Designing a minibinder for citrate lyase holo-[acyl-carrier protein] synthase

The target is citrate lyase holo-[acyl-carrier protein] synthase from Eubacteriales.

Target sequence: MGVSFKGEEQNLQDILASRDQRVQIQQYFLERYKSSLISYKLNIPGPIKYSSLIKHIFDDGLLTAKNKLTEASVEIIDEKVLYKNSGPEYFAAFKGTTSLIKEITTVIEETHPLGRLFDFDILDLEGNQLSRQQIGREPRKCLMCEKNAFECGRSRNHSVDELIDYIEKIALTYFNGKSI

Starting binder: QSEAEDFMYHALNAGDENFAENLKAVLKIFVEEAEAIAKTGGDTEEAELIEEYLQYIKENYPDIYNEFEEEEAQQ

Predicted starting complex, target first:
């Protein structure tokens, strides 16, 4: 069984250090700009969190989000993007109601062909994540099926290798179709 | 796939000498996330998955789980 994504394998310590850095950046933005925050990353299973394909997926989701925010006249105060082996990440302080931004990004997650890979966390001034339930939306769905993502994972319906192969397939299909 | 599944995947498949320390780090994150969900009224299905993982660790690695609880009680 070959690796679907070419990149440096990450271990738990790499993932935990990345999480600590993410929290530090989130706190810095919240204190510096005293505004709500977008914290965007990908839901990529397995040990490879960064590759040329993963970067393309991330960049497409980011461009989609920024276009939708511009259409809604949301003002971005400051932003930061990181391309790390532990996964690409984006942070943005914005002016606007947190629920509007959560609505916009939830719609992207639900409607973009790769949207189930996107993880847009919307934080209020206290650093609390706004949930889909708080805006009256359905829970996140599984990558490969229509089940709730947590229910699907609990049932162990798909192996990590199956998920990785599926991600490569849908991403290559999407980018090939987009070029044509 | 959820972040909780990802943490469990990496903790259980690392195969390294720091298994106990790694698993206790994941336990701490799971407790924190469960508390945050309870506080904010977040996704109850996520909370159920986290509770299942906490129970799994308790049943399969009880010495590590007990060490974690003792260390947290001393904090």
């Amino acid at each position: 069984m070959g690796v679907s994504f070419k990149g440096e394998e990450q271990n738990l310590q790499d993932i935990l250090a990345s999480r600590d850095q993410r929290v530090q950046i989130q706190q810095y933005f919240l204190e510096r700009y005293k505004s709500s925050l977008i914290s965007y990353k990908l839901n990529i299973p397995g040990p490879i969190k960064y590759s040329s394909l993963i970067k393309h997926i991330f960049d497409d989701g980011l461009l989609t989000a920024k276009n939708k925010l511009t259409e809604a006249s949301v003002e971005i105060i400051d932003e930061k993007v990181l391309y790390k082996n532990s996964g690409p990440e984006y942070f943005a302080a914005f002016k606007g109601t947190t629920s509007l931004i959560k609505e916009i990004t939830t719609v992207i997650e639900e409607t973009h062909p790769l949207g189930r890979l996107f993880d847009f966390d919307i934080l209020d001034l206290e650093g609390n994540q706004l949930s889909r339930q708080q805006i009256g939306r359905e829970p996140r769905k599984c990558l490969m099926c229509e089940k709730n993502a947590f229910e699907c994972g609990r049932s162990r319906n798909h192996s990590v290798d199956e998920l990785i192969d599926y991600i490569e397939k849908i991403a290559l299909t999407y980018f090939n179709g987009k070029s044509i | 796939q959820s972040e909780a599944e990802d943490f469990m995947y990496h903790a259980l498949n690392a195969g390294d000498e720091n298994f106990a320390e790694n698993l206790k780090a994941v336990l701490k994150i799971f407790v924190e996330e469960a508390e945050a969900i309870a506080k904010t009224g977040g996704d109850t299905e996520e909370a159920e998955l986290i509770e299942e993982y906490l129970q799994y660790i308790k049943e399969n690695y009880p010495d590590i789980y007990n060490e974690f609880e003792e260390e947290e009680a001393q904090q």

All structures here are predicted, and each outcome is computed from the modelled interface rather than measured.

What happens on changing the binder's Glu48 to Asp, shortening a helix 3 side chain that forms a salt bridge with target Arg154? The design ranks about the same, so the start remains the parent sequence, on which the next round builds. Asp48 makes no lasting contact, which suggests this bridge is dispensable while other binder glutamates pair with the same arginine.

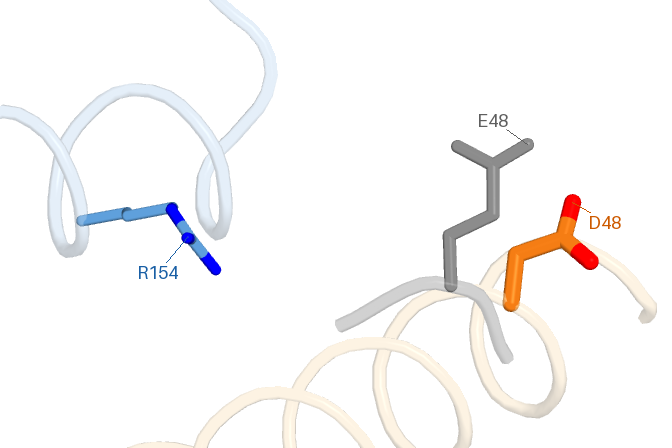
Binder Glu48 to Asp near target Arg154, with the old side chain gray, the new one orange and target residues blue. Only one of the repeated predictions is pictured each time, with dashes for its possible hydrogen bonds; the description keeps to bonds found in a majority of the models.

How do His10 to Tyr and Ile29 to Ala fare together? In helix 1, His10 touches target Leu12, Ile15 and Pro47 and hydrogen-bonds to the Gly46 backbone; in helix 2, Ile29 rests against target Arg19. The pair ranks lower. Tyr10 keeps those contacts and adds target Asn11 and Lys49, but Ala29 only grazes the surface, and binder Tyr9 leaves target Gly46 and Pro47. Either crowding by the larger ring or lost packing could be responsible.

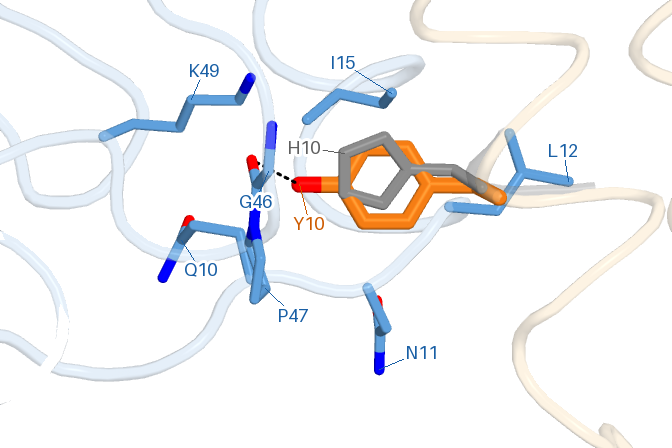
Binder His10 to Tyr among target Leu12, Ile15, Gly46 and Pro47.

What about Tyr9 to Arg, Glu33 to Arg and Asp43 to Ile? Tyr9 in helix 1 lies against target Gly46, Pro47 and Val160, Glu33 in helix 2 brushes target Arg19, and Asp43 in a loop skims target Gln133 and Phe150. This variant ranks far lower and cannot be placed reliably on the target. Losing the ring and adding positive charge near target arginines are both plausible causes.

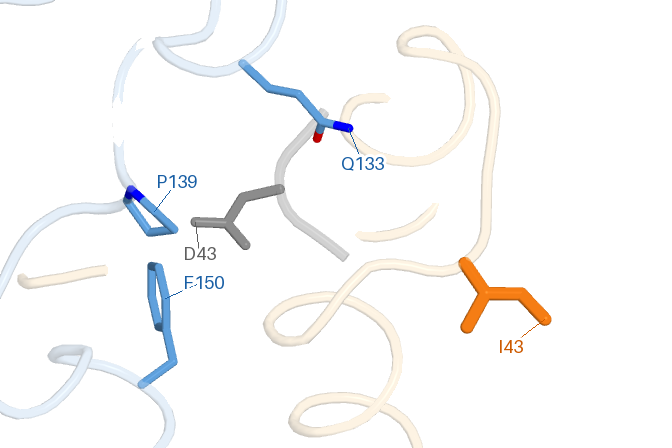
Binder Asp43 to Ile, overlaid on the parent's pose, near target Gln133, Pro139 and Phe150.

What follows from Asp6 to Glu with Glu45 to Lys? Asp6 in helix 1 pairs with target Lys49, while Glu45 in helix 3 pairs with target Arg154 and touches Asn148 and Phe150. The result ranks lower. Glu6 keeps its salt bridge and Lys45 finds one with target Glu151, but binder His10 loses its bond to the target backbone. The new pairing may not offset that loss or repulsion from target Arg154.

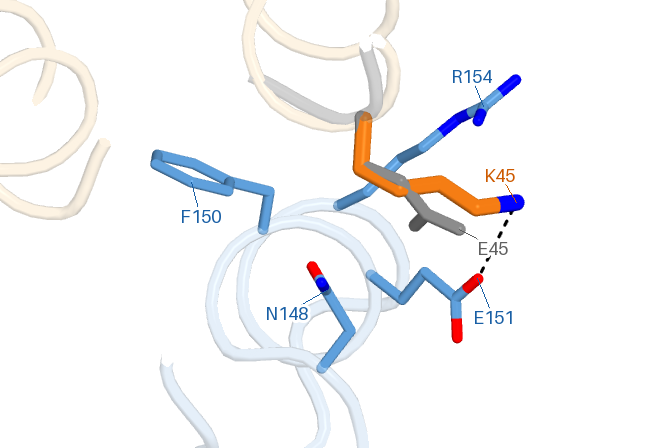
Binder Glu45 to Lys beside target Asn148, Phe150, Glu151 and Arg154.

Where do Phe7 to Tyr, Asn22 to Asp and Glu45 to Ser lead? Phe7 in helix 1 contacts target Ile15, Leu16 and Arg19, Asn22 in helix 2 touches target Leu12 and hydrogen-bonds to Gln13, and Glu45 bridges to target Arg154. The design ranks higher and becomes the parent sequence. Tyr7 stays on target Ile15 and hydrogen-bonds to Arg19, Asp22 preserves the old contacts, and Ser45 touches target Phe150. Binder Glu3 also switches its salt bridge from target Arg22 to Lys41. The tyrosine hydroxyl may help, though no change is isolated.

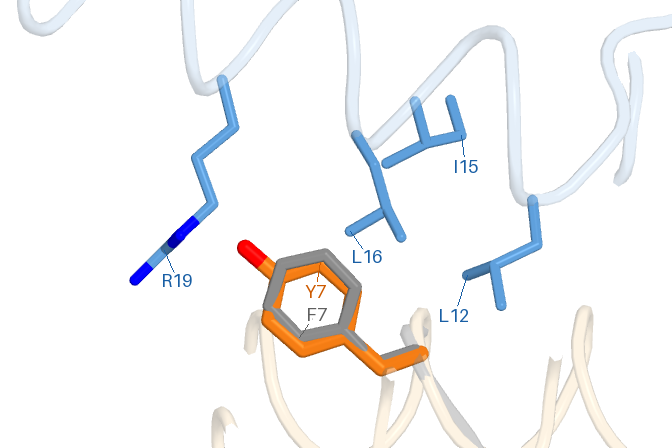
Binder Phe7 to Tyr with target Leu12, Ile15, Leu16 and Arg19.

What if a round combines Ser2 to Ala, Ala11 to Lys and Leu49 to Glu? Ser2 in the opening loop touches target Phe150, Ala11 in helix 1 grazes target Leu12, and Leu49 in helix 3 sits against target Phe150 and Arg154. The combination ranks far lower. The binder adopts a different pose, with Ala2 and Glu49 making no steady contact and Lys11 just reaching target Phe150. Putting a charge where leucine covered an aromatic ring is a likely contributor.

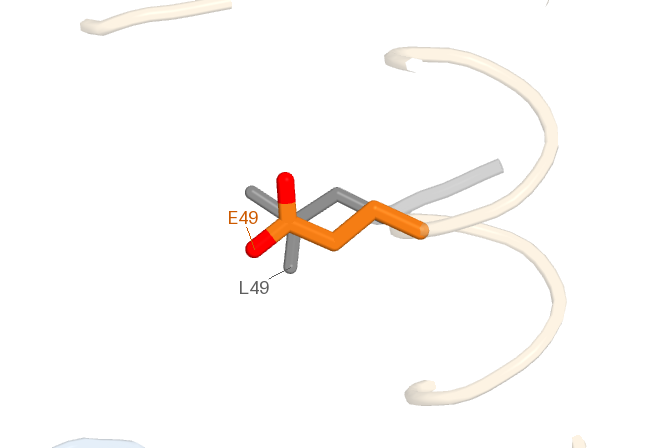
Binder Leu49 to Glu, with the old binder overlaid on the new pose and no target residue near enough to draw.

How does the binder respond to Asp6 to Gln and Ala25 to Ile? Asp6 pairs with target Lys49, and Ala25 in helix 2 lightly meets target Leu16. It ranks lower. Gln6 offers a hydrogen bond in place of the salt bridge, Ile25 makes only glancing contacts, and the pose shifts, with binder Ile29 leaving target Arg19. The missing charge or the added bulk could explain this.

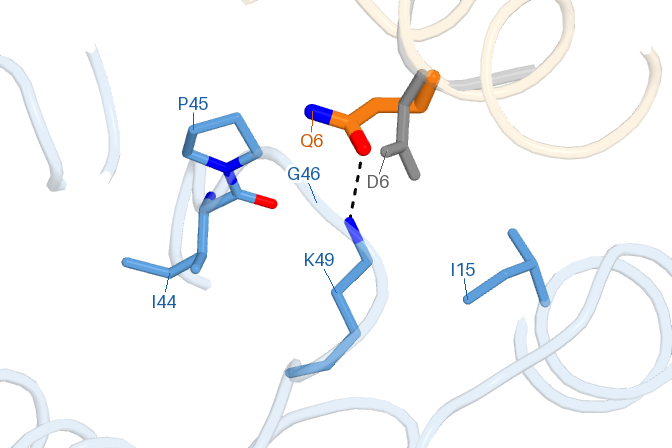
Binder Asp6 to Gln near target Pro45, Gly46 and Lys49.

What comes of Asn13 to Arg with Glu52 to Tyr? Asn13 in helix 1 has no regular partner, while Glu52 in helix 3 forms a salt bridge with target Arg154. This pair ranks higher, and both changes join the parent sequence. Arg13 pairs with target Glu9, and Tyr52 lies against target Arg154 and hydrogen-bonds to Arg156. Either could help, since arginine has the reach for a distant carboxylate and aromatic rings pack well against arginine.

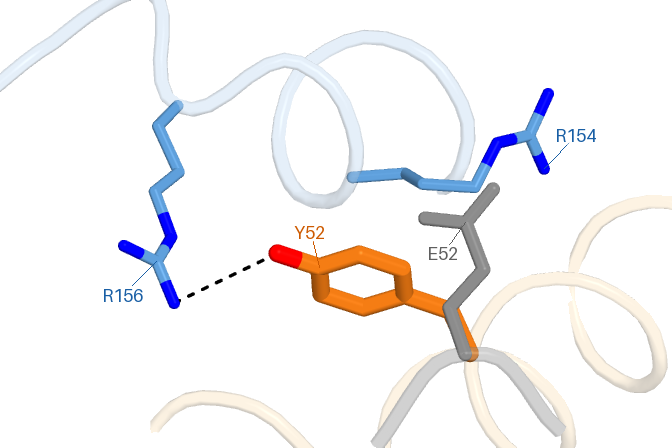
Binder Glu52 to Tyr beside target Arg154 and Arg156.

What does His10 to Asp do alone, with the histidine now touching target Asn11, Leu12 and Ile15? The design ranks far lower, and no dependable pose emerges. A short, charged side chain is probably costly to bury against this largely nonpolar patch.

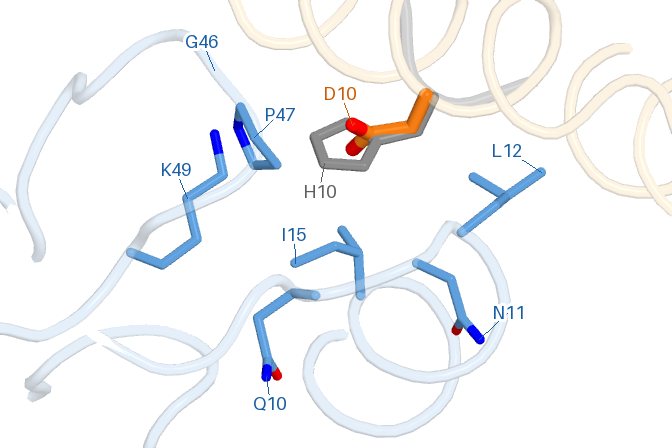
Binder His10 to Asp among target Asn11, Leu12 and Ile15.

And Asp22 to Asn, Phe30 to Tyr and Ser45 to Ala? Asp22 touches target Leu12 and hydrogen-bonds to Gln13, Phe30 in helix 2 has no steady contact, and Ser45 touches target Phe150 and hydrogen-bonds to Asn148. The variant ranks about level, and the parent sequence stays. Asn22 and Ala45 keep the packing without the hydrogen bonds, while Tyr30 remains unengaged. Those bonds seem to matter little, unless small packing gains elsewhere compensate.

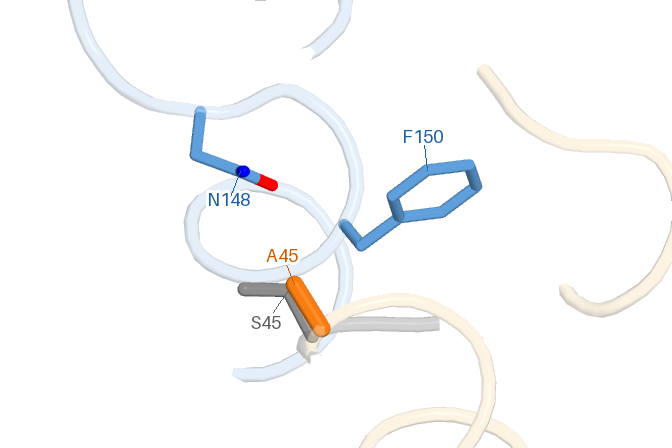
Binder Ser45 to Ala beside target Asn148 and Phe150.

How does His10 to Leu fare, at the site facing target Asn11, Leu12 and Ile15? It ranks higher and enters the parent sequence. Leu10 meets the same residues, and binder Tyr7 gains contact with target Leu12, although some polar contacts elsewhere disappear. A medium-sized hydrocarbon apparently suits this patch better than histidine or aspartate, and perhaps better than the bulkier tyrosine.

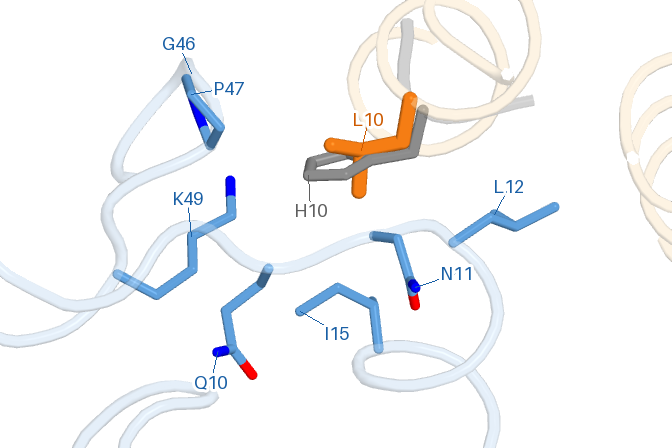
Binder His10 to Leu among target Asn11, Leu12 and Ile15.

What is the effect of Glu5 to Tyr with Glu33 to Asp? Glu5 in helix 1 touches target Gly153, and Glu33 now forms a salt bridge with target Arg19. Together they rank lower. Tyr5 reaches target Val160 and hydrogen-bonds to the His158 backbone, and Asp33 keeps the bridge. However, binder Tyr7 leaves target Leu12 and Ile15, and binder Ser45 leaves target Phe150, losses that may outweigh the gains.

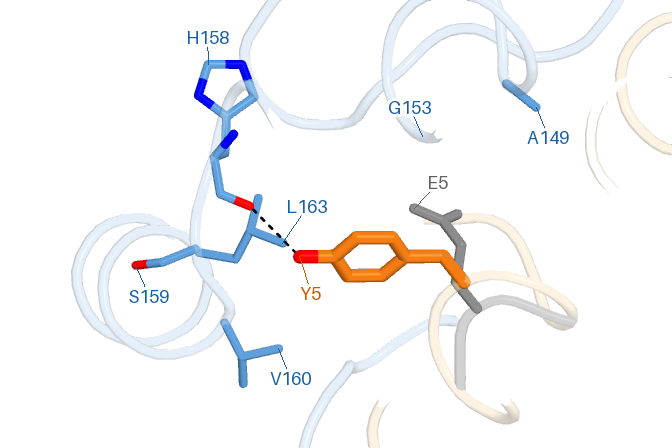
Binder Glu5 to Tyr near target Gly153, His158 and Val160.

What if Glu5 to Tyr, at the position touching target Gly153, is the only change? This also ranks lower. Tyr5 bonds to the backbone of target His158 and rests on Val160 and Leu163. These added contacts do not explain the decline.

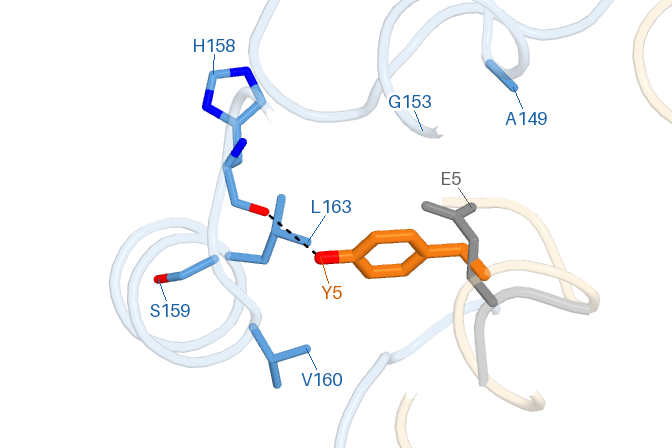
Binder Glu5 to Tyr with target Gly153, His158, Val160 and Leu163.

How about Glu33 to Leu, replacing the acid paired with target Arg19? The change ranks lower. Leu33 finds no lasting partner, suggesting that the salt bridge is useful and that a nonpolar side chain cannot stand in for it.

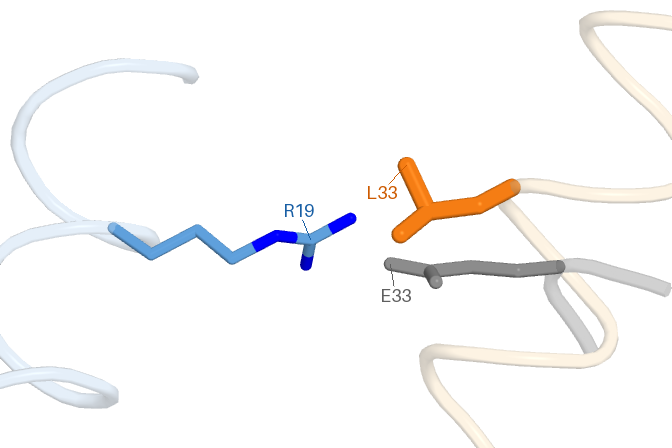
Binder Glu33 to Leu near target Arg19.

What happens with Tyr7 to Leu and Glu33 to Asp? Tyr7 covers target Leu12, Ile15 and Leu16, while Glu33 pairs with target Arg19. This round's design ranks far lower. Leu7 only skims that patch, Asp33 retains its bridge, and binder Glu3 trades target Lys41 for Arg19. Losing the broad aromatic surface is the likelier cause, though neither change is tested alone.

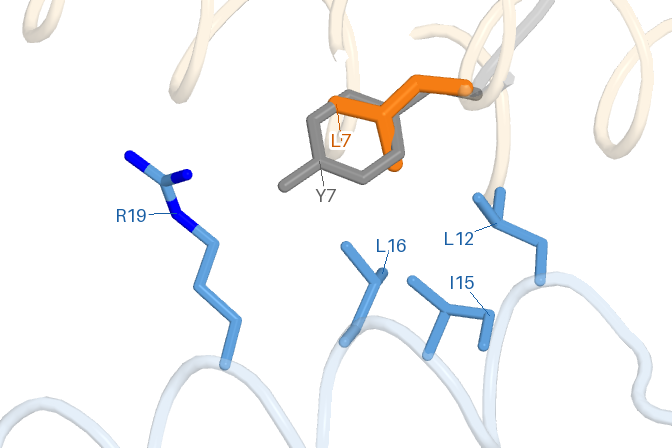
Binder Tyr7 to Leu with target Leu12, Ile15, Leu16 and Arg19.

Where do Glu5 to Tyr, Asp16 to Pro and Ile29 to Val leave the design? Glu5 touches target Gly153; in helix 2, Asp16 has no steady partner and Ile29 now meets target Leu16. It ranks about the same, and the changes are not kept. Tyr5 contacts target Gly153, Val160, Leu163 and the His158 backbone, Pro16 stays unengaged, and Val29 touches target Arg19. The helix 2 changes may offset the tyrosine's cost, perhaps through proline stiffening the backbone.

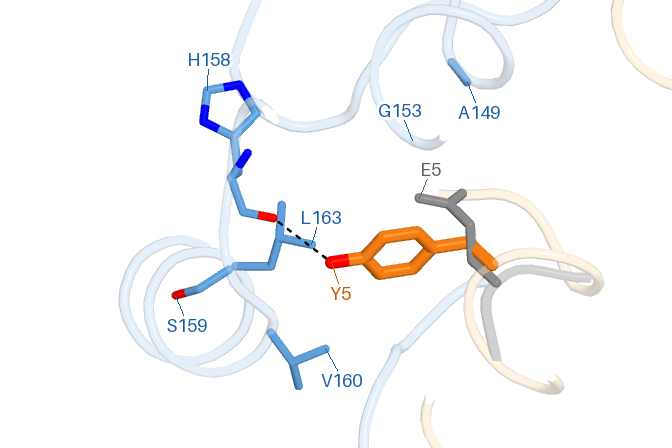
Binder Glu5 to Tyr beside target Gly153, His158, Val160 and Leu163.

Which design is best overall? It carries Phe7 to Tyr, His10 to Leu, Asn13 to Arg, Asn22 to Asp, Glu45 to Ser and Glu52 to Tyr. It ranks far higher than the start, with a confidently predicted interface.

Best binder: QSEAEDYMYLALRAGDENFAEDLKAVLKIFVEEAEAIAKTGGDTSEAELIEYYLQYIKENYPDIYNEFEEEEAQQ

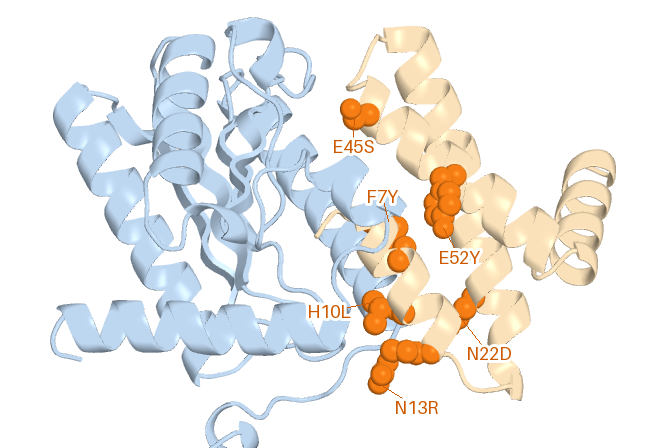
The whole final complex, with the target pale blue, the binder pale orange and side chains that differ from the start as orange spheres.

What does this target want from a binder? The predictions favor nonpolar cover for target Leu12, Ile15 and Leu16, supplied by binder Leu10 and probably an aromatic ring at position 7, with Val26 and Ile29 alongside. They also appear to favor binder Tyr9 against target Pro47 and Val160, binder Leu49 against target Phe150, and binder Tyr52 against target Arg154, though that evidence comes from combined changes.

Around this packing, the favored design matches charges: acids at binder positions 3, 6 and 33 meet target Lys41, Lys49 and Arg19, and binder Arg13 meets target Glu9. On the binder, the predictions disfavor aspartate at 10, leucine at 33 and tyrosine alone at 5, and probably also leucine at 7 or a charge at 9 or 49.